User: What is the starting design, and how does it sit on its target?

Reply: It is an 82-residue minibinder against a bacterial pyridoxamine 5'-phosphate oxidase N-terminal domain-containing protein.

Target: MKELQEYFENSKGFGVLATADSNGKVNAAIYSRPHFLEKETVTFIMRDRLTHHNLQSNPSATFLFVEEGAGFQGKRLYLKKTREENNPELVKKIKRRKLNDDNEEPTFLVYFTVEKELPLIGA

Starting binder: STEEKVMRAFNRAMADVAEEEDGSDEAMEAMMRVMAMMMQLLAQGFSPEEVGRRLAERVRSLPPRQREIAQRIVRRIMEELS

Computed backbone of the complex, before any changes:
Amino acid sequence: MKELQEYFENSKGFGVLATADSNGKVNAAIYSRPHFLEKETVTFIMRDRLTHHNLQSNPSATFLFVEEGAGFQGKRLYLKKTREENNPELVKKIKRRKLNDDNEEPTFLVYFTVEKELPLIGA
Amino acid sequence: STEEKVMRAFNRAMADVAEEEDGSDEAMEAMMRVMAMMMQLLAQGFSPEEVGRRLAERVRSLPPRQREIAQRIVRRIMEELS
């Protein structure tokens, strides 16, 4: 986990977070690199959109992260939600940029354990 | 190569925009549209500068919210390519 935290603190990029509802209907959305607020977990800031909705009934997610270089380097994380919290003050402290539509939309901190870590392109 | 320069610029732009837009449906759509336009322009053999200029023109026709995000993506691409 310390190695993963160091990786994301030193690697700019963007990702796709894939989730599914209880029927297995999938969704994918753009997410930035995770935050590290608890031991052995990764944390995402989420608005109350389809990703968050899916995670209320299905804790499984996959995060595909693409580093900012041209070579398609990055990681794939297989994640399982453990908990979430509504903590707007903490979100304001940890977000790396101001959200473009910073307009009172509820935000949540969603916590995951990492079940598996792979390189973005198979090794 | 031109493809590598443009792709790096796109990935850098997305790194910043993703931090502004976490989970936005409009960001996913804007990203996909910019990527598609970019790939078409690269296939036609345009220079990095011309790819950026043509992207800026093409994104103007997008719906307002997607257009705003796409314009931020393209502006950052053009800054990297200049």

All structures and binding outcomes here come from computation, not measurement.

The binder's first helix runs from target Gly69 and Ala70, across Phe14, to target Arg33 and Arg97, where binder Glu19 forms salt bridges. The following loop meets the target at Ile30 to Ser32, and the second helix sets binder Met28 against target Val16 and Ile30. Edits always refer to the binder, and the template is the best design so far.

User: What do Asn11His, Asp25Glu and Glu26Asp do?

Reply: Together they are expected to hurt. His11 adds a hydrogen bond to the backbone of target Gly71, but the shorter Asp26 loses the salt bridge to target Arg49, and Glu25 only grazes the surface. The lost charge pair may outweigh the gain.

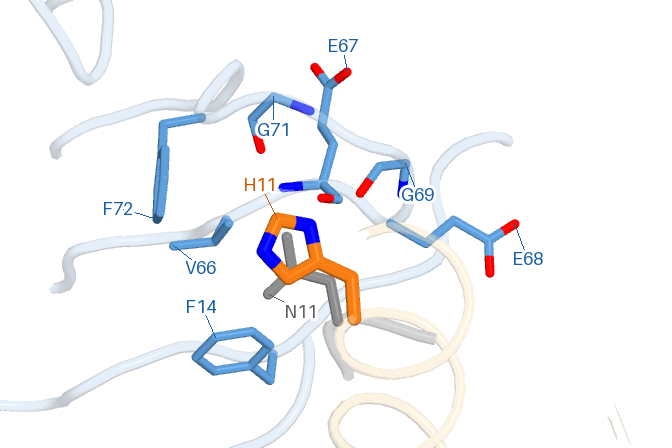
Asn11His near target Gly69, Gly71 and Phe72, with the old side chain gray, the new one orange and target residues blue. In every panel, a dashed line is a polar contact in that particular model; the text follows the consensus of the predictions, so the two can differ.

User: And Arg12Lys, Asp25Glu and Arg33Ser?

Reply: This candidate is predicted to improve binding and becomes the template. Lys12 forms a salt bridge with target Glu68. Glu25, longer than aspartate, now pairs with target Arg49 and hydrogen-bonds to the Leu50 backbone. Binder position 33 stays off the interface. The new polar contacts plausibly contribute, though no edit can be credited alone.

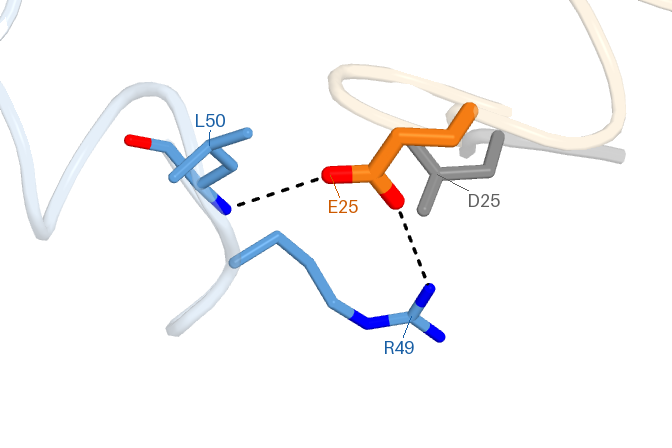
Asp25Glu beside target Arg49 and Leu50.

User: What about Asp16Glu, Glu19Arg and Asp22Ser?

Reply: They are expected to reduce affinity sharply. Glu16 no longer sits near the like charge of target Glu68, but Arg19 gives up the salt bridge to target Arg33 and brings positive charge to an arginine-rich patch. Ser22 also loses the hydrogen bonds to target Ser32 and Arg47.

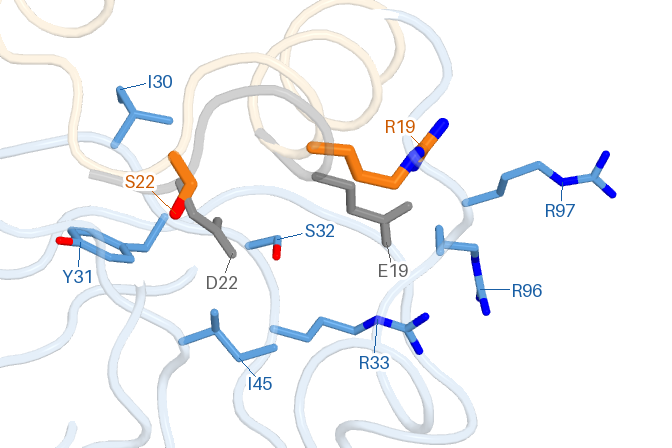
Asp22Ser and Glu19Arg near target Ser32, Arg33 and Arg96.

User: How do Ala18Tyr, Gly23Ile and Arg72Leu fare?

Reply: They are predicted to impair binding severely. Tyr18 makes new backbone hydrogen bonds to target Gly15, Tyr31 and Arg33, yet the binder shifts, and Ile23 lacks the glycine's backbone bond to target Ile30. Leu72 makes no lasting contact. The bulkier residues probably do not fit the original arrangement.

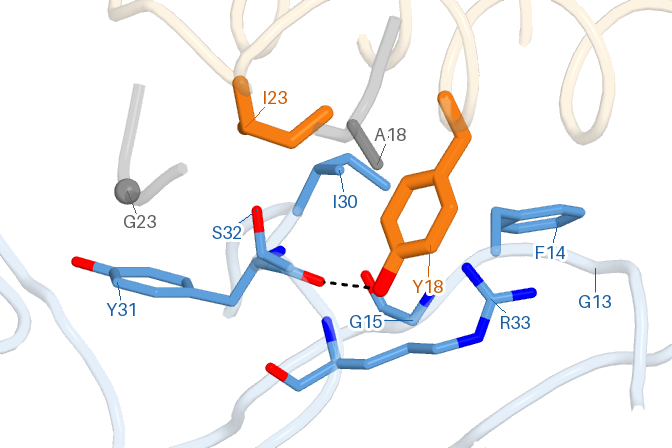
Ala18Tyr and Gly23Ile by target Phe14, Ile30 and Ser32.

User: What happens with Glu4Ile and Glu19Asp?

Reply: The pair is expected to hurt. Position 4 just brushes target Ala70 either way. Asp19 still touches target Arg96 but loses Ser32 and the Arg33 salt bridge, suggesting that it has the charge without the reach.

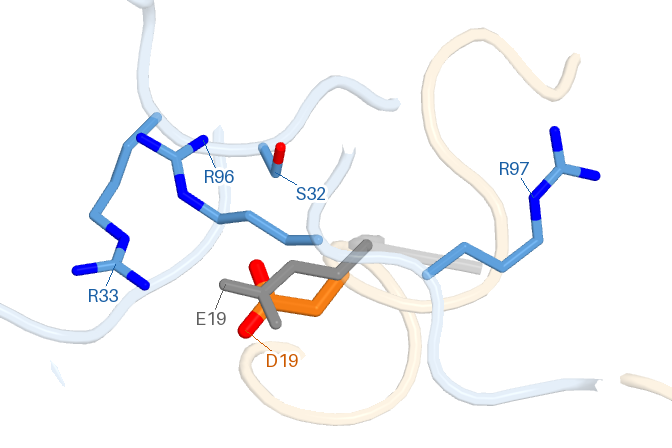
Glu19Asp near target Ser32, Arg33 and Arg96.

User: And Glu19Asp with Arg8Ile?

Reply: This too is expected to reduce affinity. Ile8 lies against target Gly69 and Ala70 as arginine does, while Asp19 again misses target Arg33. The recurring loss casts suspicion on the shorter acid.

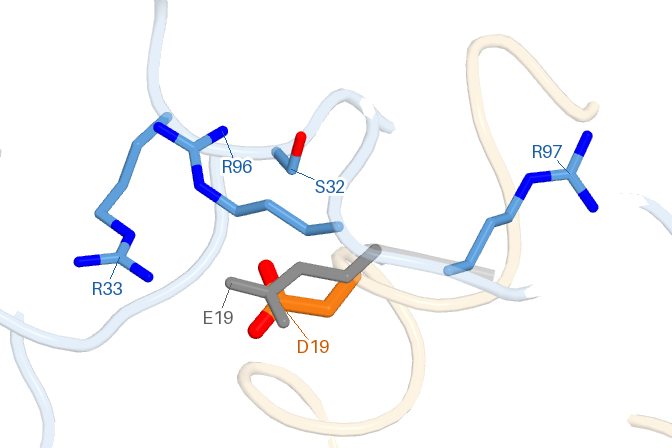
Glu19Asp with target Arg33, Arg96 and Arg97.

User: What do Met28Phe and Glu57Gln bring?

Reply: They are expected to enhance affinity, and both enter the template. Phe28 keeps the methionine's contacts with target Val16, Ala29 and Ile30 and adds Ala28; a broad, rigid ring suits this nonpolar patch. Nearby, binder Ser24 gains a backbone hydrogen bond to target Ile30, and binder Glu25 bonds to target Asn27. Gln57 is away from the interface, so Phe28 is the likelier cause.

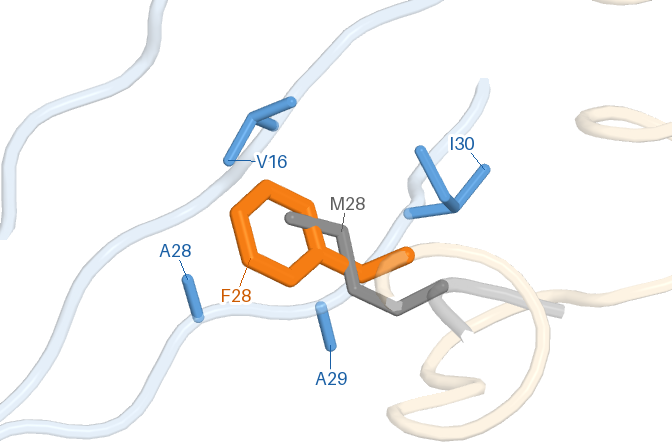
Model of Met28Phe against target Val16, Ala28, Ala29 and Ile30.

User: How about Lys12Glu, Met14Tyr and Glu20Ser?

Reply: These are expected to hurt badly, and the binder cannot be placed reliably. In the template, Lys12 touches target Glu68, Met14 rests on target Phe14 and Ile30, and Glu20 has no stable partner. Charge repulsion at 12 or crowding at 14 is conceivable, but there are no dependable new contacts to check.

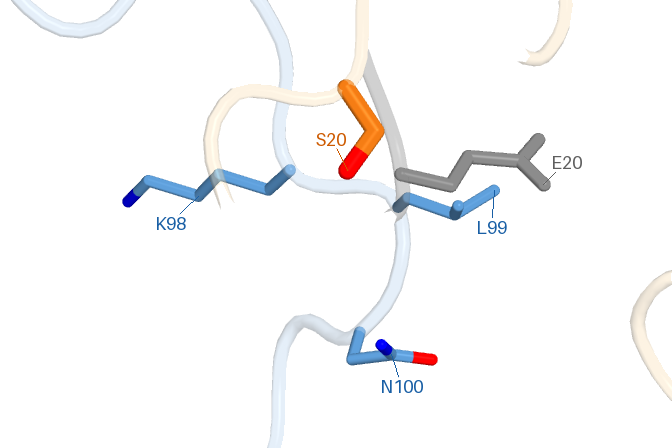
The Glu20Ser site with target Lys98, Leu99 and Asn100.

User: What does Asn11His do alone?

Reply: It is predicted to leave binding essentially unchanged, so Asn11 stays. Histidine keeps the hydrogen bond to the backbone of target Gly69, adds one to Gly71 and touches Val66 and Phe72. Extra contacts evidently need not help, and the first candidate's setback more likely involves its other edits.

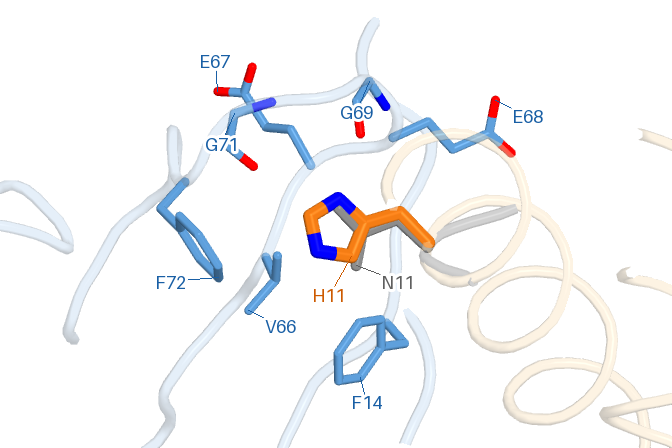
Asn11His among target Val66, Gly69, Gly71 and Phe72.

User: And Ala15Gly with Glu19Asp?

Reply: The combination is predicted to impair binding. Gly15 lacks the methyl group that rests on target Gly13 and Glu68, and glycine tends to destabilize helices. Asp19 once more forfeits the salt bridge to target Arg33. Either could be responsible.

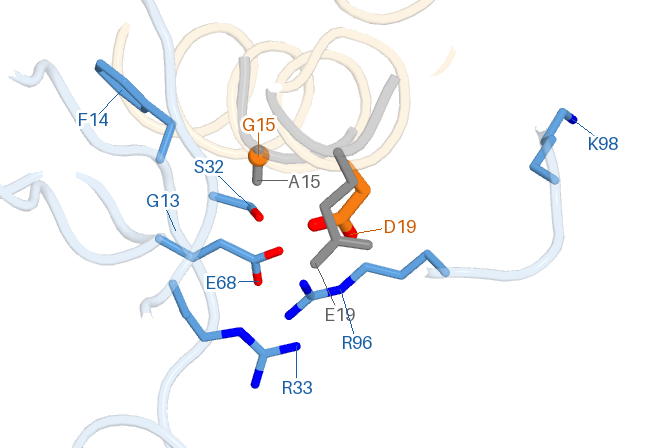
Glu19Asp and Ala15Gly near target Gly13, Arg33 and Glu68.

User: What about Asn11Ser and Glu20Asp?

Reply: They are expected to reduce affinity. Ser11 retains the bond to target Gly69 and touches Glu68, while Asp20 picks up target Leu99. Binder Arg8 loses its contact with target Gly69, but these small changes offer no clear explanation.

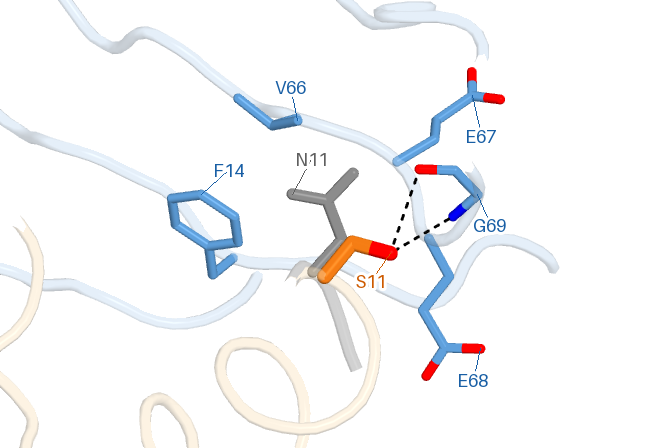
Asn11Ser beside target Glu68 and Gly69.

User: How do Glu20Ile, Glu25Gln and Ala27Met turn out?

Reply: This candidate is expected to hurt considerably. Ile20 reaches target Leu99, and Met27 touches target Ile30 as alanine does. However, the neutral Gln25 loses the hydrogen bond to target Asn27, and binder Glu26 loses its salt bridge with target Arg49. Weakening that polar anchor is a plausible cause.

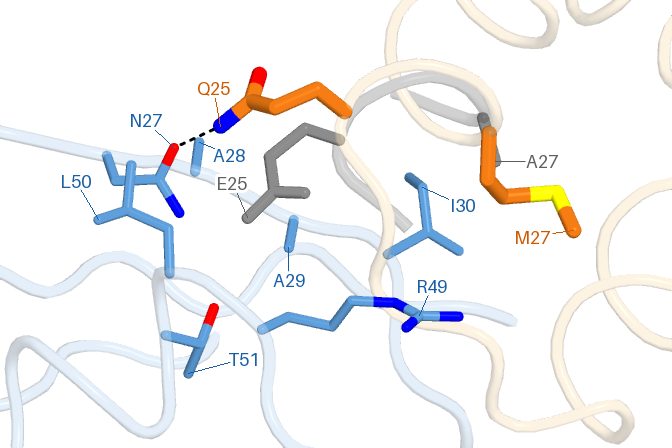
Glu25Gln and Ala27Met near target Asn27, Ile30 and Arg49.

User: And Glu19Gln with Glu20Asp?

Reply: Together they are predicted to impair binding. Gln19 has glutamate's length without its charge, and the salt bridge to target Arg33 disappears. Asp20 only skims target Arg97. Binder Glu21 and Asp22 find new salt bridges with target Arg47 and Arg97 respectively, apparently without compensating.

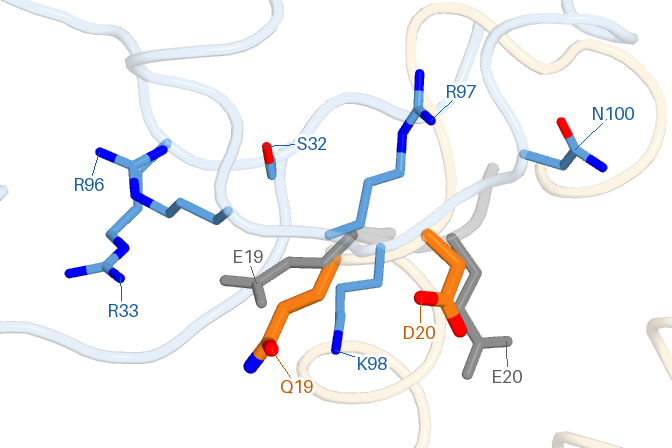
Glu19Gln and Glu20Asp near target Ser32, Arg33 and Arg97.

User: What comes of Asn11Trp, Met14Leu and Phe28Ala?

Reply: They are expected to reduce affinity greatly. Ala28 is too small to cover the patch around target Val16, and Leu14 keeps target Phe14 but loses Ile30. Trp11 spreads over the target's surface yet drops the hydrogen bond to target Gly69. The loss of nonpolar packing probably matters, though the effects cannot be separated.

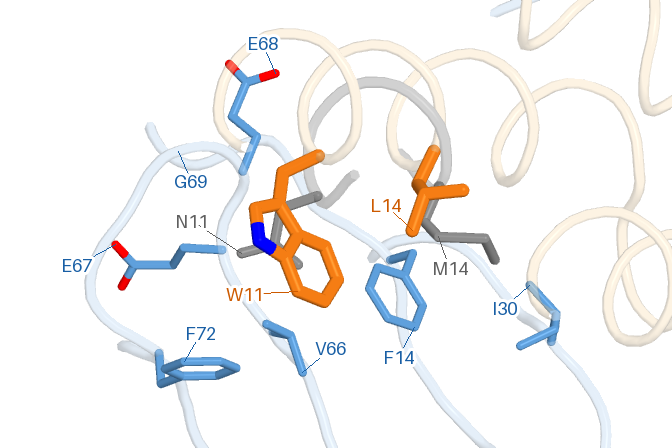
Asn11Trp and Met14Leu by target Phe14, Ile30 and Gly69.

User: What about Glu4Leu alone?

Reply: It is expected to hurt. Both side chains lie against target Ala70, so the contacts do not say why. Glutamate may simply suit this edge position near the start of a helix, which also means Glu4Ile could share the blame in its earlier pairing.

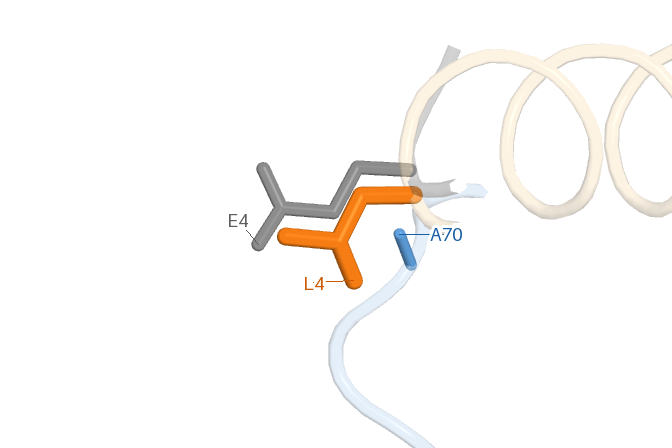
Glu4Leu next to target Ala70.

User: And Asp22Leu alone?

Reply: This edit is predicted to improve binding and joins the template. Leucine gives up the hydrogen bond to target Ser32, keeps the backbone bond to target Arg47 and nestles against target Tyr31, Ser32, Ile45 and Leu99. That largely nonpolar pocket seems to prefer a hydrocarbon side chain to a charge. Binder Glu19 now bonds to target Ser32 and pairs with Arg96 instead of Arg33.

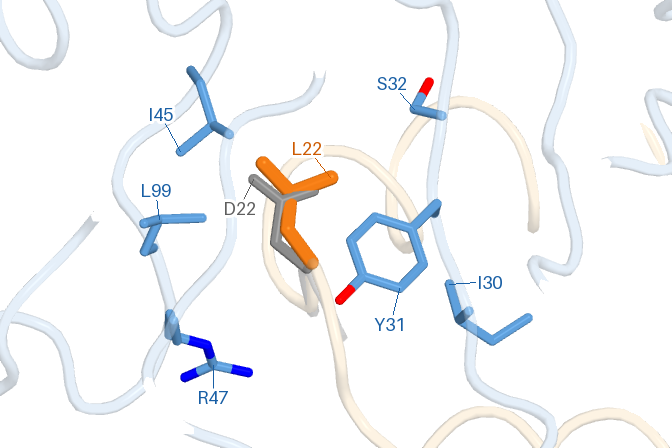
Asp22Leu among target Tyr31, Ser32, Ile45 and Leu99.

User: What do Lys12Arg and Glu19Asn do?

Reply: They are expected to reduce affinity. Arg12 makes fuller contact with target Glu68, and Asn19 keeps the hydrogen bond to target Ser32, but a neutral amide cannot form the salt bridge with target Arg96. That fits the other replacements of Glu19.

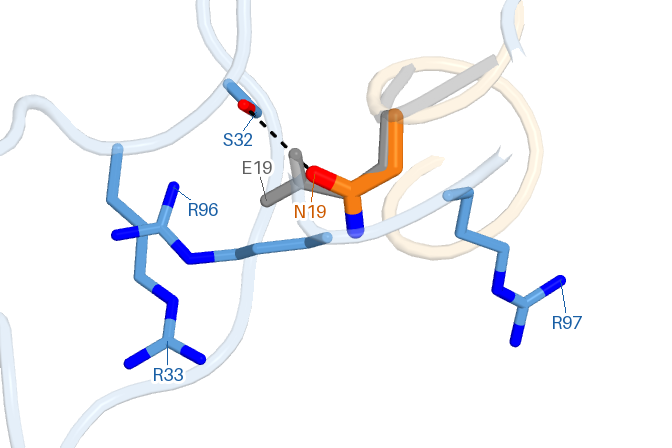
Glu19Asn near target Ser32, Arg96 and Arg97.

User: How about Arg8Ala, Leu22Asp and Glu25Lys?

Reply: This candidate is predicted to impair binding markedly. Ala8 loses target Ala70, and Asp22 gives up target Ile45 and Leu99, undoing the leucine's packing. Lys25 loses the hydrogen bond to target Asn27 and brings positive charge toward the region of target Arg49, which probably adds to the cost.

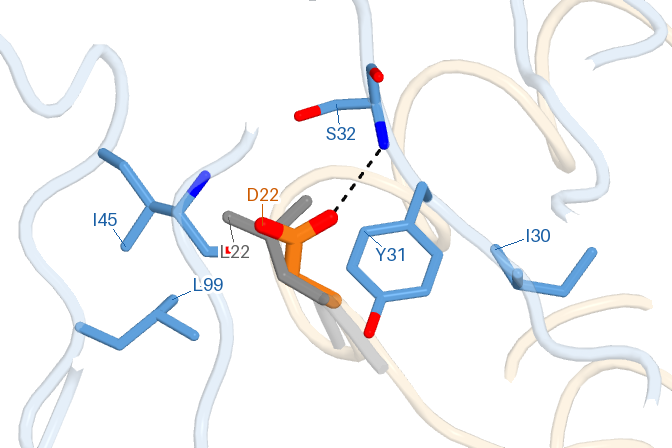
Leu22Asp by target Tyr31, Ile45 and Leu99.

User: Which design is best overall?

Reply: The template carrying Arg12Lys, Asp22Leu, Asp25Glu, Met28Phe, Arg33Ser and Glu57Gln. It is predicted to improve binding greatly over the start, with a confidently modelled interface.

Final binder: STEEKVMRAFNKAMADVAEEELGSEEAFEAMMSVMAMMMQLLAQGFSPEEVGRRLAQRVRSLPPRQREIAQRIVRRIMEELS

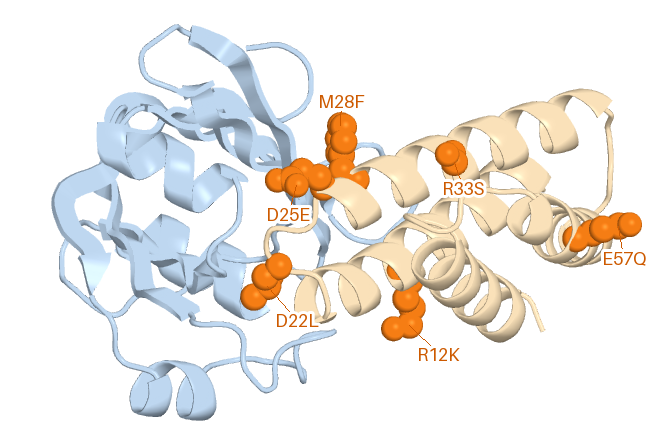
The final complex, with the target pale blue, the binder pale orange and side chains that differ from the start as orange spheres.

User: So what does this target want from a binder?

Reply: The predictions favor nonpolar anchors flanked by acids. Leucine at binder position 22, against target Tyr31, Ile45 and Leu99, has the most direct support. A large nonpolar residue such as Phe28 suits the patch at target Val16, while binder Met14 and Met31 cover target Phe14.

Glutamate is favored at 19, facing the target's arginines; every candidate that shortens, neutralizes or reverses it is expected to hurt, although each carries other edits. Glutamates at 25 and 26 serve target Asn27 and Arg49, and position 11 suits asparagine or histidine bonding to the backbone of target Gly69.

The predictions argue against leucine at 4 and, less directly, against glycine at 15, bulk at 18 and 23, a small residue at 28, and positive charge at 19 or 25.